# Side-chain replacements in a minibinder against a HEAT repeat protein

The target is a HEAT repeat domain-containing protein from Pseudomonadota.

Target sequence: MLVKSAARAHMNRSPVPEPHADFKTLTKVELHGLADELLACDTAAVERCVNFVLADTKGLWHGRARALMCRRLKHCDLGRTHRTALVDCITQRLRLGLFSEQFKDQLRLAMHLDLEKTLLACRQIAQSDKPYVRRYAQWALSLHAPEDMS

Starting minibinder sequence: MDEAREIIAALESRDFSDDRDFDSYLWNSPFPDSPELYSVLEEVDQRIFEEGEFSGEVQESLIELLRRRL

The two are predicted to dock like this:
């Protein structure tokens, strides 16, 4: 079980500025503002939003904000550390079934950043005994036809 | 509450093409800081998650919950 390790490693390694250290208290308006910082894709905005995605805080608007940030992060330059952390974290969330309804855009981001590793994770749990895990894994696999390599 | 009534009217008048369309509507709509409204929306989120998609039946459930609780 590595998702908890990956999440903890992220939390332990994050040099998050204090105003966003407690993501769980962000209001809907503040979440909009954070996601909108990504429109410029500057280094500080990327760092804050990657940390928000990795933190996986719970709240009615948090899953929606994460989804939007994941859509926008596909258009930003991400360093190797951020790319690896995101793919490892998201694929572990998938394996453990530790995700909410708005998870598809996280999985799209992981496929964008490392398609082969993400699809491998999807294949590994495509027969999970948790129906929602099977659904999300099979959905991701269906977007990329089986290894027909054509 | 008046905001809940507005949300119900909007939901009754809209066809959402999928869960992303529904999420976008909720994300861009002003909502009051209401624990009861948030509780209803969380129940709907859980139902969409368990069923795998936003459906007309889920939409009707949301409207019914809003009417009964708000």
């Amino acid at each position: 079980m590595l998702v908890k390790s990956a999440a903890r490693a992220h939390m332990n390694r994050s040099p998050v500025p204090e105003p966003h250290a407690d993501f769980k208290t962000l209001t809907k308006v503040e979440l909009h503002g954070l996601a909108d910082e990504l429109l410029a894709c500057d280094t500080a905005a990327v760092e804050r939003c990657v940390n928000f995605v990795l933190a996986d805080t719970k709240g009615l608007w948090h899953g929606r904000a994460r989804a939007l940030m994941c859509r926008r992060l596909k258009h930003c330059d991400l360093g190797r550390t951020h790319r690896t952390a995101l793919v490892d974290c998201i694929t572990q969330r998938l394996r453990l079934g530790l995700f909410s309804e708005q998870f598809k855009d996280q999985l799209r981001l992981a496929m964008h950043l490392d398609l082969e590793k993400t699809l491998l994770a999807c294949r590994q749990i495509a027969q999970s005994d948790k129906p929602y895990v099977r659904r999300y894994a099979q959905w991701a696999l269906s977007l990329h036809a089986p290894e027909d390599m054509s | 509450m008046d905001e809940a009534r507005e949300i119900i009217a909007a939901l009754e008048s809209r066809d959402f093409s999928d869960d992303r369309d529904f999420d976008s509507y909720l994300w861009n709509s002003p909502f009051p800081d209401s624990p009861e409204l948030y509780s209803v929306l969380e129940e709907v989120d859980q139902r969409i998650f368990e069923e795998g998609e936003f459906s007309g039946e889920v939409q009707e459930s949301l409207i019914e919950l809003l009417r009964r609780r708000l």

All structures here are computer models, and the effects on binding are predicted from their interfaces rather than measured.

(1) The replacement D23L, in helix 2 of the binder, ranks far worse than the starting design. Binder D23 lies against target R64 and forms a salt bridge with it, although it also sits near the negative charge of target E101. Leucine is similar in size but cannot pair with arginine, and the mutant has no reliably modelled binding position. Losing the salt bridge probably costs more than relieving the repulsion gains. The starting design remains the running best.

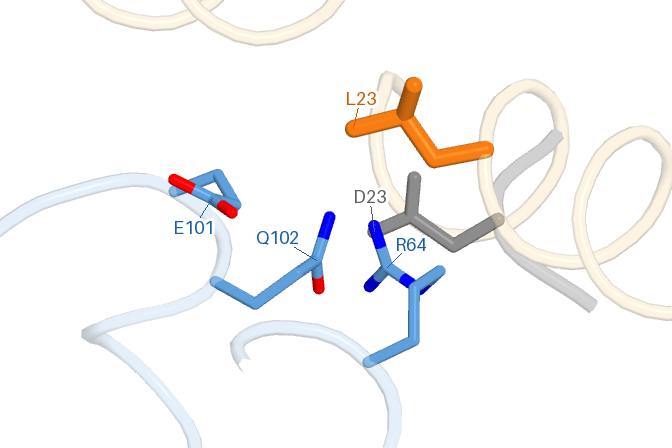
Binder replacement D23L, with the old side chain in gray, the new one in orange, and target R64, E101 and Q102 in blue. The close-ups each come from a single predicted structure, whose polar contacts are dashed; the discussion ignores those that don't recur across predictions.

(2) With D19E, also in helix 2, predicted affinity rises. Binder D19 only grazes target E101 and K104, whereas E19 forms a salt bridge with K104. Glutamate carries the same charge on a side chain one methylene longer, which seems to provide the reach needed to meet the lysine. This mutant becomes the running best.

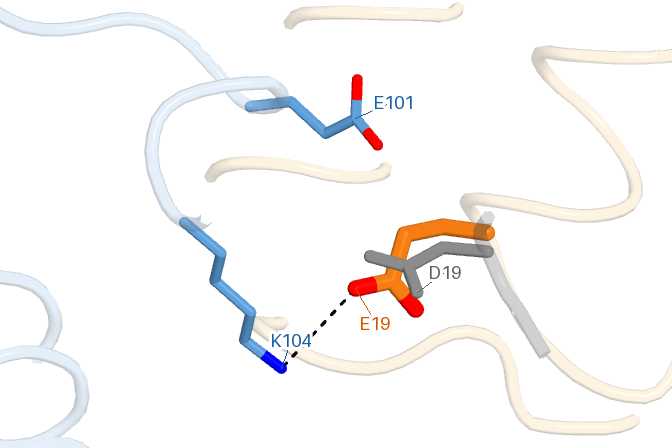
Binder replacement D19E beside target E101 and K104.

(3) The helix 2 mutant W27F ranks lower than the running best. Binder W27 nestles among target K28, L31, H32, W61, A65 and L68, with backbone hydrogen bonds to K28 and H32 and a further hydrogen bond to H32. Phenylalanine occupies the same pocket but makes none of these bonds, and binder R20 now lies near the like charge of target K74. The pocket appears to reward the size and NH donor of the indole ring as well as its aromatic character.

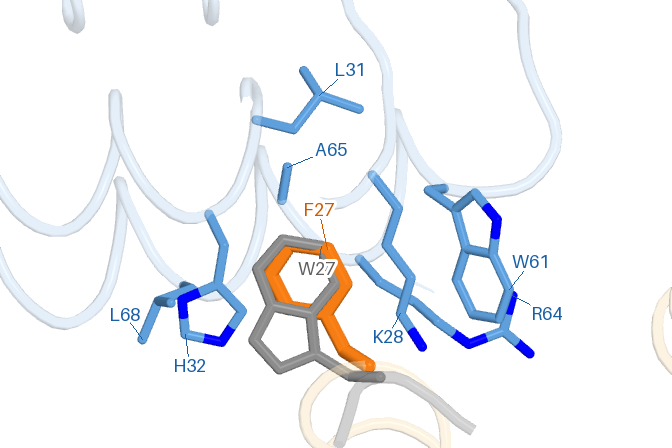
Binder replacement W27F among target K28, L31, H32, W61, R64, A65 and L68.

(4) In helix 3, L41F is predicted to destabilize the complex. Binder L41 touches both L60 and W61 of the target, while F41 retains only L60. A larger hydrophobic side chain need not pack more extensively, and here the rigid ring may fit the surface less well than the branched leucine does.

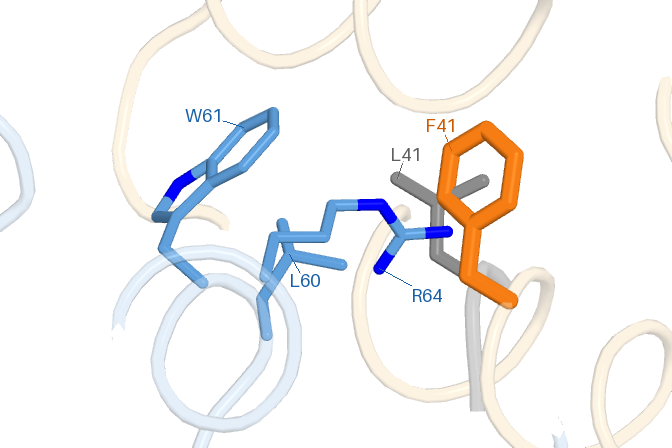
Binder replacement L41F with target L60, W61 and R64.

(5) Predicted binding is far weaker for the D23E mutant. Binder E23 keeps the salt bridge to target R64 but loses the aspartate's packing against it, and the bridge between binder E19 and target K104 disappears. The same lengthening that helps at position 19 may here push neighboring contacts out of register. Conserving a charge does not guarantee conserving the geometry around it.

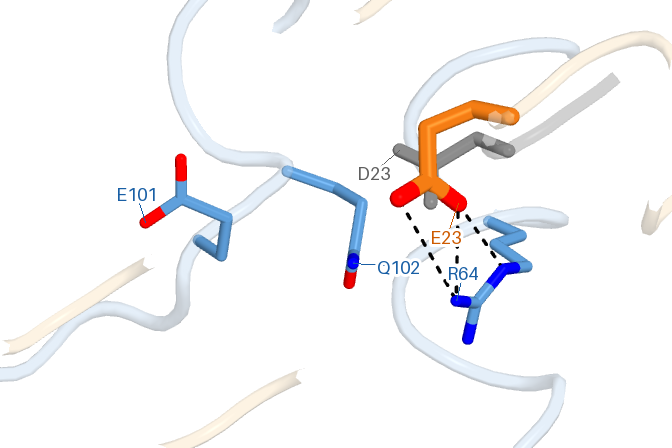
Binder replacement D23E with target R64, E101 and Q102.

(6) The replacement L37P, in helix 3, ranks worse. Binder L37 rests on target L60, whereas proline makes no lasting contact with the target. New packing between binder D23 and target Q102 does not compensate. The lost hydrophobic contact is a likely cause, and proline, which lacks a backbone NH, may also disturb the helix.

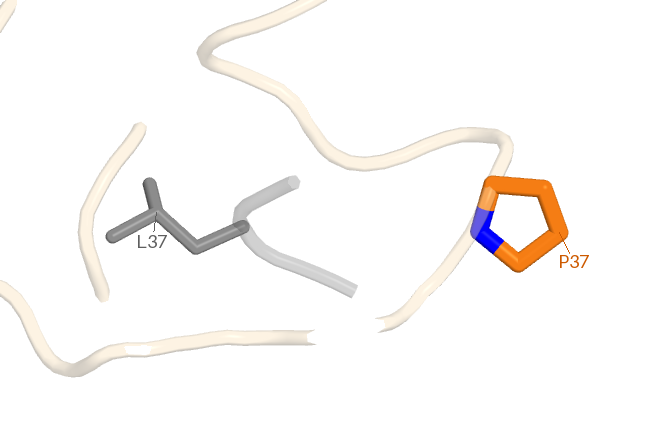
Binder replacement L37P, with the old binder laid onto the new pose and no target residue near enough to draw.

(7) L26W, in helix 2, is predicted to destabilize the complex greatly. Binder L26 lies against target W61 and makes a backbone hydrogen bond to target K28. The mutant cannot be placed on the target with confidence, so there are no new contacts to inspect. One plausible reading is that this space suits leucine and cannot accommodate the much bulkier indole.

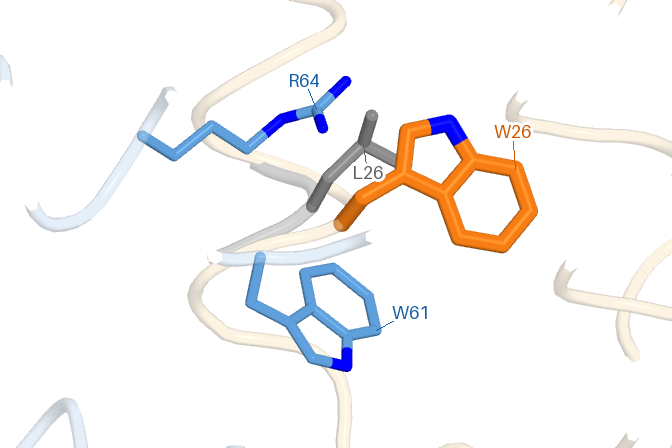
Binder replacement L26W beside target W61 and R64.

(8) Combining Y38P and I48L in helix 3 gives a mutant that ranks far lower. In the running best, binder Y38 covers target G59 and L60, and binder I48 touches target E101. Modelling finds no dependable arrangement for the new complex. Proline within a helix is the more obvious suspect, since it removes the aromatic ring and strains the backbone, but neither replacement is tested alone.

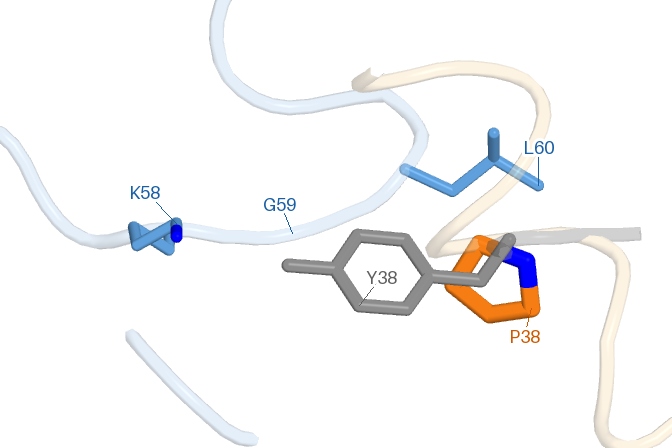
Binder replacement Y38P, laid onto the earlier design's pose, with target K58, G59 and L60.

(9) When D23S in helix 2 is paired with L37F in helix 3, predicted affinity falls. Binder S23 still touches target R64, but a hydrogen bond takes the place of the salt bridge. Binder F37 fails to keep the leucine's contact with target L60, and binder E19 loses its bridge to target K104. Any of these losses could contribute, and the effects of the two replacements cannot be separated.

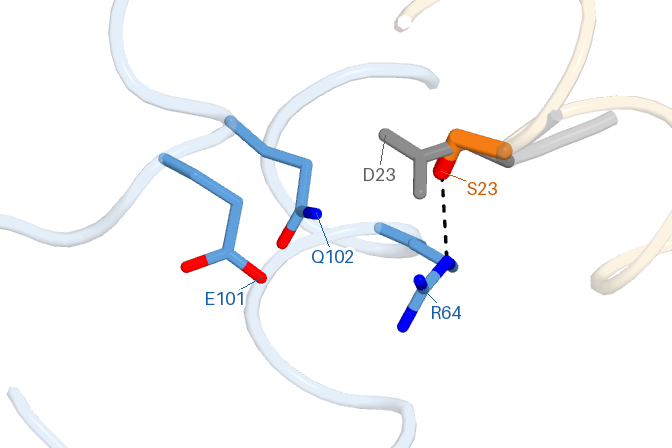
Binder replacement D23S with target R64, E101 and Q102.

(10) The mutant carrying L26G in helix 2 and E51D in helix 3 ranks far worse. Its position on the target is uncertain. Binder E51 has no persistent target contact to lose, whereas glycine at position 26 removes the side chain that meets target W61 and tends to loosen a helix. L26G is therefore the likelier cause, though an effect of E51D is not excluded.

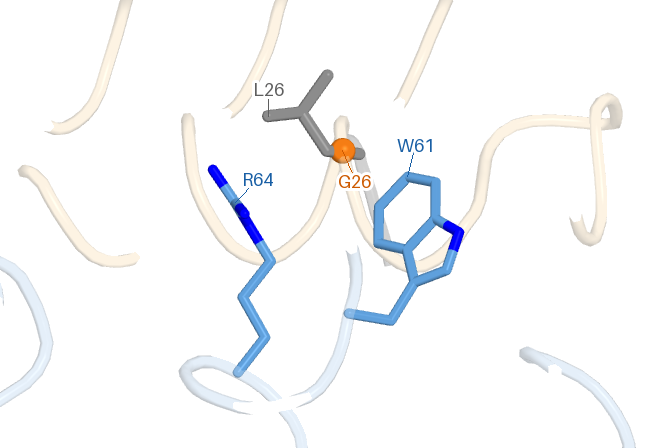
Binder replacement L26G, laid onto the earlier design's pose, with target W61 and R64.

(11) F31H, in the loop between helices 2 and 3, leaves predicted binding essentially unchanged. Histidine lies against target W61 as phenylalanine does, and binder R20 comes near the like charge of target K74. A smaller, more polar ring apparently serves about as well here. The replacement is not kept, so the running best still carries only D19E.

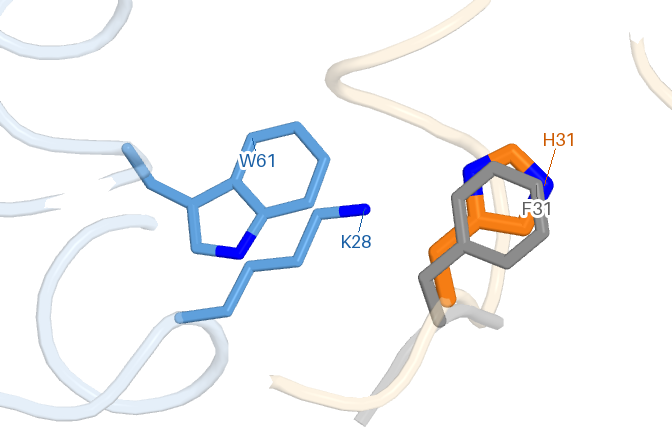
Binder replacement F31H beside target K28 and W61.

(12) With W27Y, predicted affinity falls sharply. No trustworthy model of the complex emerges to show whether any of the tryptophan's packing, or its hydrogen bonds to target K28 and H32, survive. Tyrosine can donate a hydrogen bond, but its hydroxyl projects from the tip of a smaller ring. Like phenylalanine, it probably cannot match the shape of the indole, and it may also force a polar group against nonpolar pocket walls.

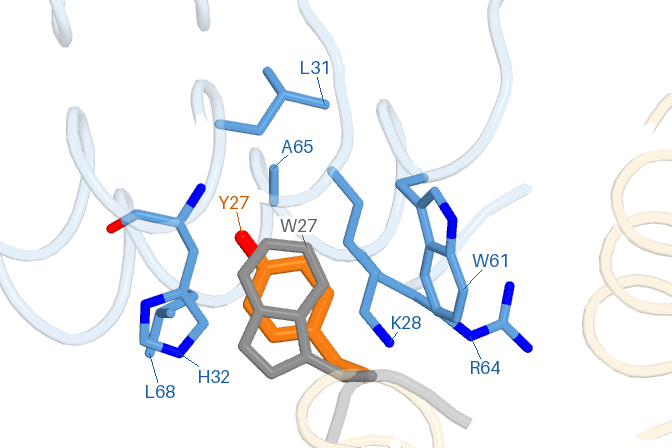
Binder replacement W27Y among target K28, L31, H32, W61, R64, A65 and L68.

(13) Together, R20Y in helix 2 and D33L in the following loop are predicted to stabilize the complex. Binder R20 forms a salt bridge with target D105 but lies close to the positive charges of target R71 and R108. The neutral Y20 instead rests against R71 and hydrogen bonds to R108. Binder D33 hydrogen bonds to target W61 and the backbone of target K28, while L33 makes hydrophobic contact with target L60 and W61. The binder also shifts: its D23 gains a salt bridge to target R71, and its S29 and F31 gain hydrogen bonds to target K28. In exchange, binder W27 loses its backbone hydrogen bonds and binder F31 leaves target W61. Relief of repulsion and added nonpolar packing are both plausible benefits, which this mutant alone cannot distinguish. It becomes the running best, carrying D19E, R20Y and D33L.

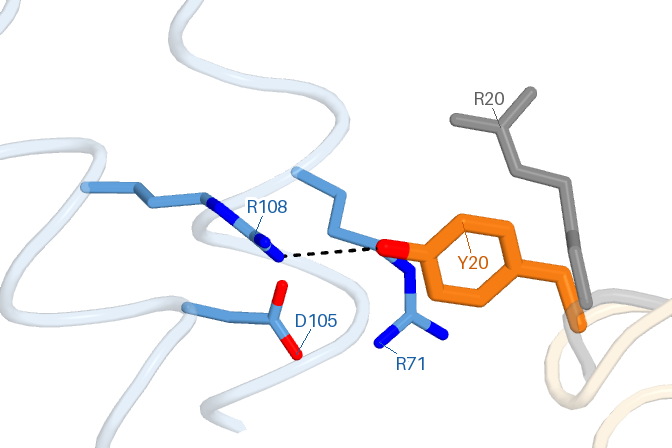
Binder replacement R20Y, with the old binder laid onto the new pose, beside target R71, D105 and R108.

(14) W27F combined with F49L, in helix 3, ranks far lower than the new running best. Binder F27 touches the same pocket residues as W27. Binder F49 lies against target R135, Y136 and W139, whereas L49 leaves W139 for target F99, E101 and Y132, keeping Y136 and making a backbone hydrogen bond to R135. Binder D23 gains packing on target R64 as binder L41 loses it, and D23 gives up its bridge to target R71. Both E19 and D23 of the binder now approach the negative target E101. Poorer charge pairing may contribute, but the result cannot be assigned to either replacement.

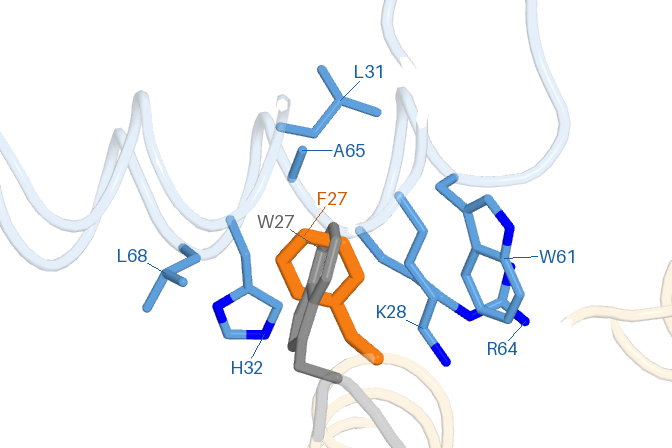
Binder replacement W27F with target K28, L31, H32, W61, R64, A65 and L68.

(15) For the mutant with Y20R and F49L, predicted binding is much weaker. Binder R20 recovers its salt bridge with target D105, but again faces the like charges of target R71 and R108 where tyrosine makes favorable contacts. Binder L49 again moves from target W139 toward F99, E101 and Y132. Although binder W27 regains its backbone hydrogen bonds, binder D23 loses target R71 and binder L41 loses target R64. The contribution of F49L remains unclear because it again has a partner.

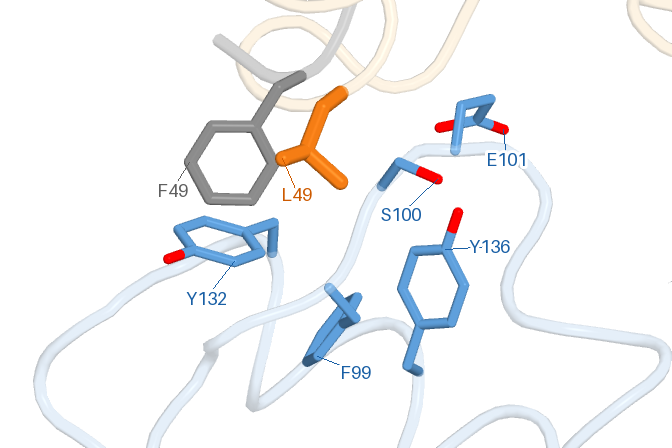
Binder replacement F49L, with the old binder laid onto the new pose, near target F99, S100, E101, Y132 and Y136.

(16) W27F alone, made in the current running best, ranks far worse. Tryptophan fills the pocket around target L31, H32, W61 and L68, while the phenylalanine mutant yields no convincing bound arrangement. This replacement is thus sufficient for a large loss without F49L. It is unfavorable in both backgrounds tested, which supports the inference that the pocket needs the full indole ring.

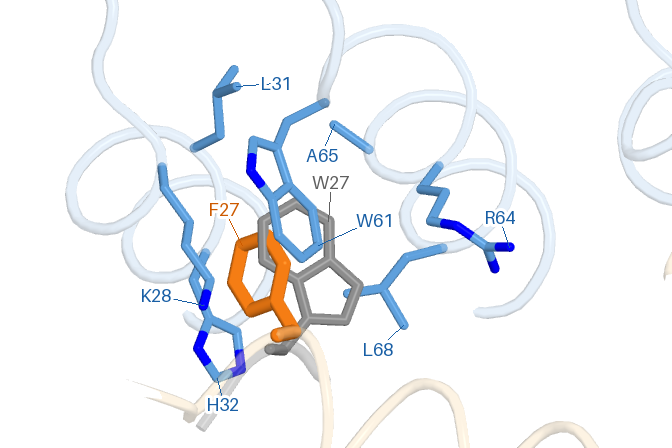
Binder replacement W27F, laid onto the earlier design's pose, among target K28, L31, H32, W61, R64, A65 and L68.

(17) On its own, Y20R is predicted to destabilize the complex severely. It removes the tyrosine that contacts target R71 and R108, and the binder no longer settles into a well-defined position. Returning a positive charge to this arginine-rich patch is a likely reason. Because binder L33 is still present, the comparison shows that Y20 matters in this background, while leaving open how much D33L adds.

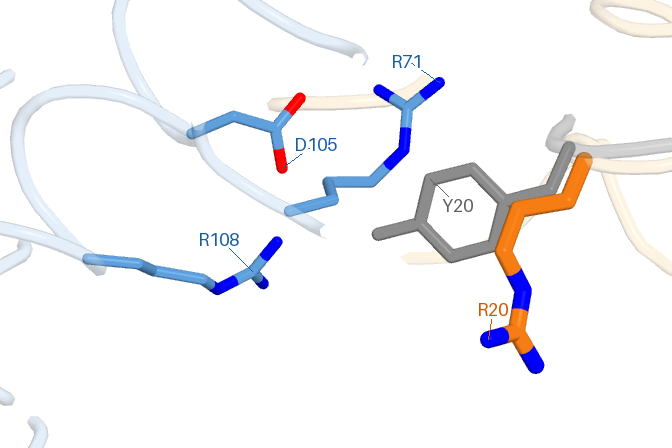
Binder replacement Y20R, laid onto the earlier design's pose, with target R71, D105 and R108.

(18) The helix 2 mutant S24D ranks higher. Neither serine nor aspartate at this position makes a sustained contact with the target. Elsewhere, binder E50 gains a salt bridge with target R135, and binder L26 loses its packing against target W61. Extra negative charge may suit a site rich in arginine and lysine, but the local contacts do not explain the gain. The replacement is kept in the running best.

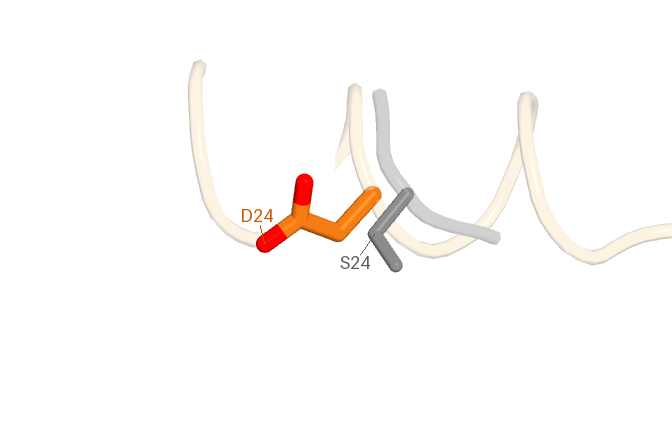
Binder replacement S24D, with no target residue near enough to draw.

The best design overall carries D19E, R20Y, S24D and D33L. It ranks far better than the starting design, and its interface is predicted with confidence.

Final minibinder sequence: MDEAREIIAALESRDFSDEYDFDDYLWNSPFPLSPELYSVLEEVDQRIFEEGEFSGEVQESLIELLRRRL

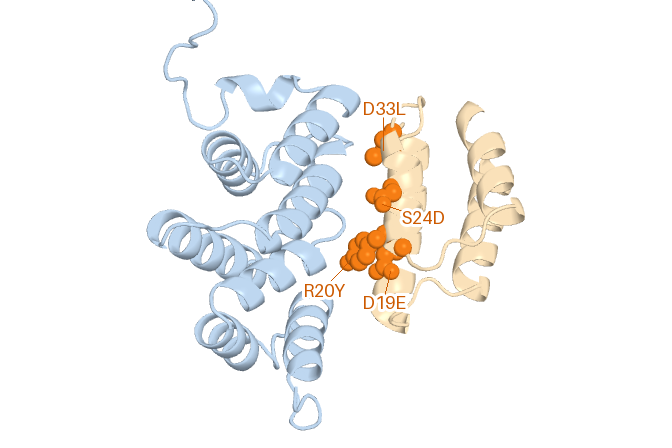
The whole final complex, with the target in pale blue, the binder in pale orange and the side chains that differ from the start as orange spheres.

The predictions favor a binder anchored by tryptophan at position 27, in the pocket formed by target K28, L31, H32, W61, R64, A65 and L68. Nearby, they favor acidic side chains of the appropriate length: glutamate at binder position 19 to reach target K104, and aspartate at 23 to pair with target R64 and R71. At binder position 20, a neutral tyrosine that can both pack and hydrogen bond is preferred beside target R71, D105 and R108. Aspartate at 24 also helps, apparently indirectly.

In the final model, binder L33, P35 and Y38 cover target L60, with L33 also reaching target W61, while binder L26, S29 and F31 hold target K28 through backbone hydrogen bonds. Along helix 3, binder L41 and D45 meet target R64, binder F49 lies against target R135, Y136 and W139, and binder E50 pairs with R135. These contacts suggest keeping nonpolar side chains over the target's hydrophobic patches and acids opposite its arginines, although most are not tested individually. Binder position 31 tolerates histidine in the one background tried.

The predictions disfavor smaller aromatic rings at binder position 27, arginine at 20, a longer or nonpolar side chain at 23, bulky rings in place of the leucines at 26 and 41, and proline at 37 or, less certainly, at 38.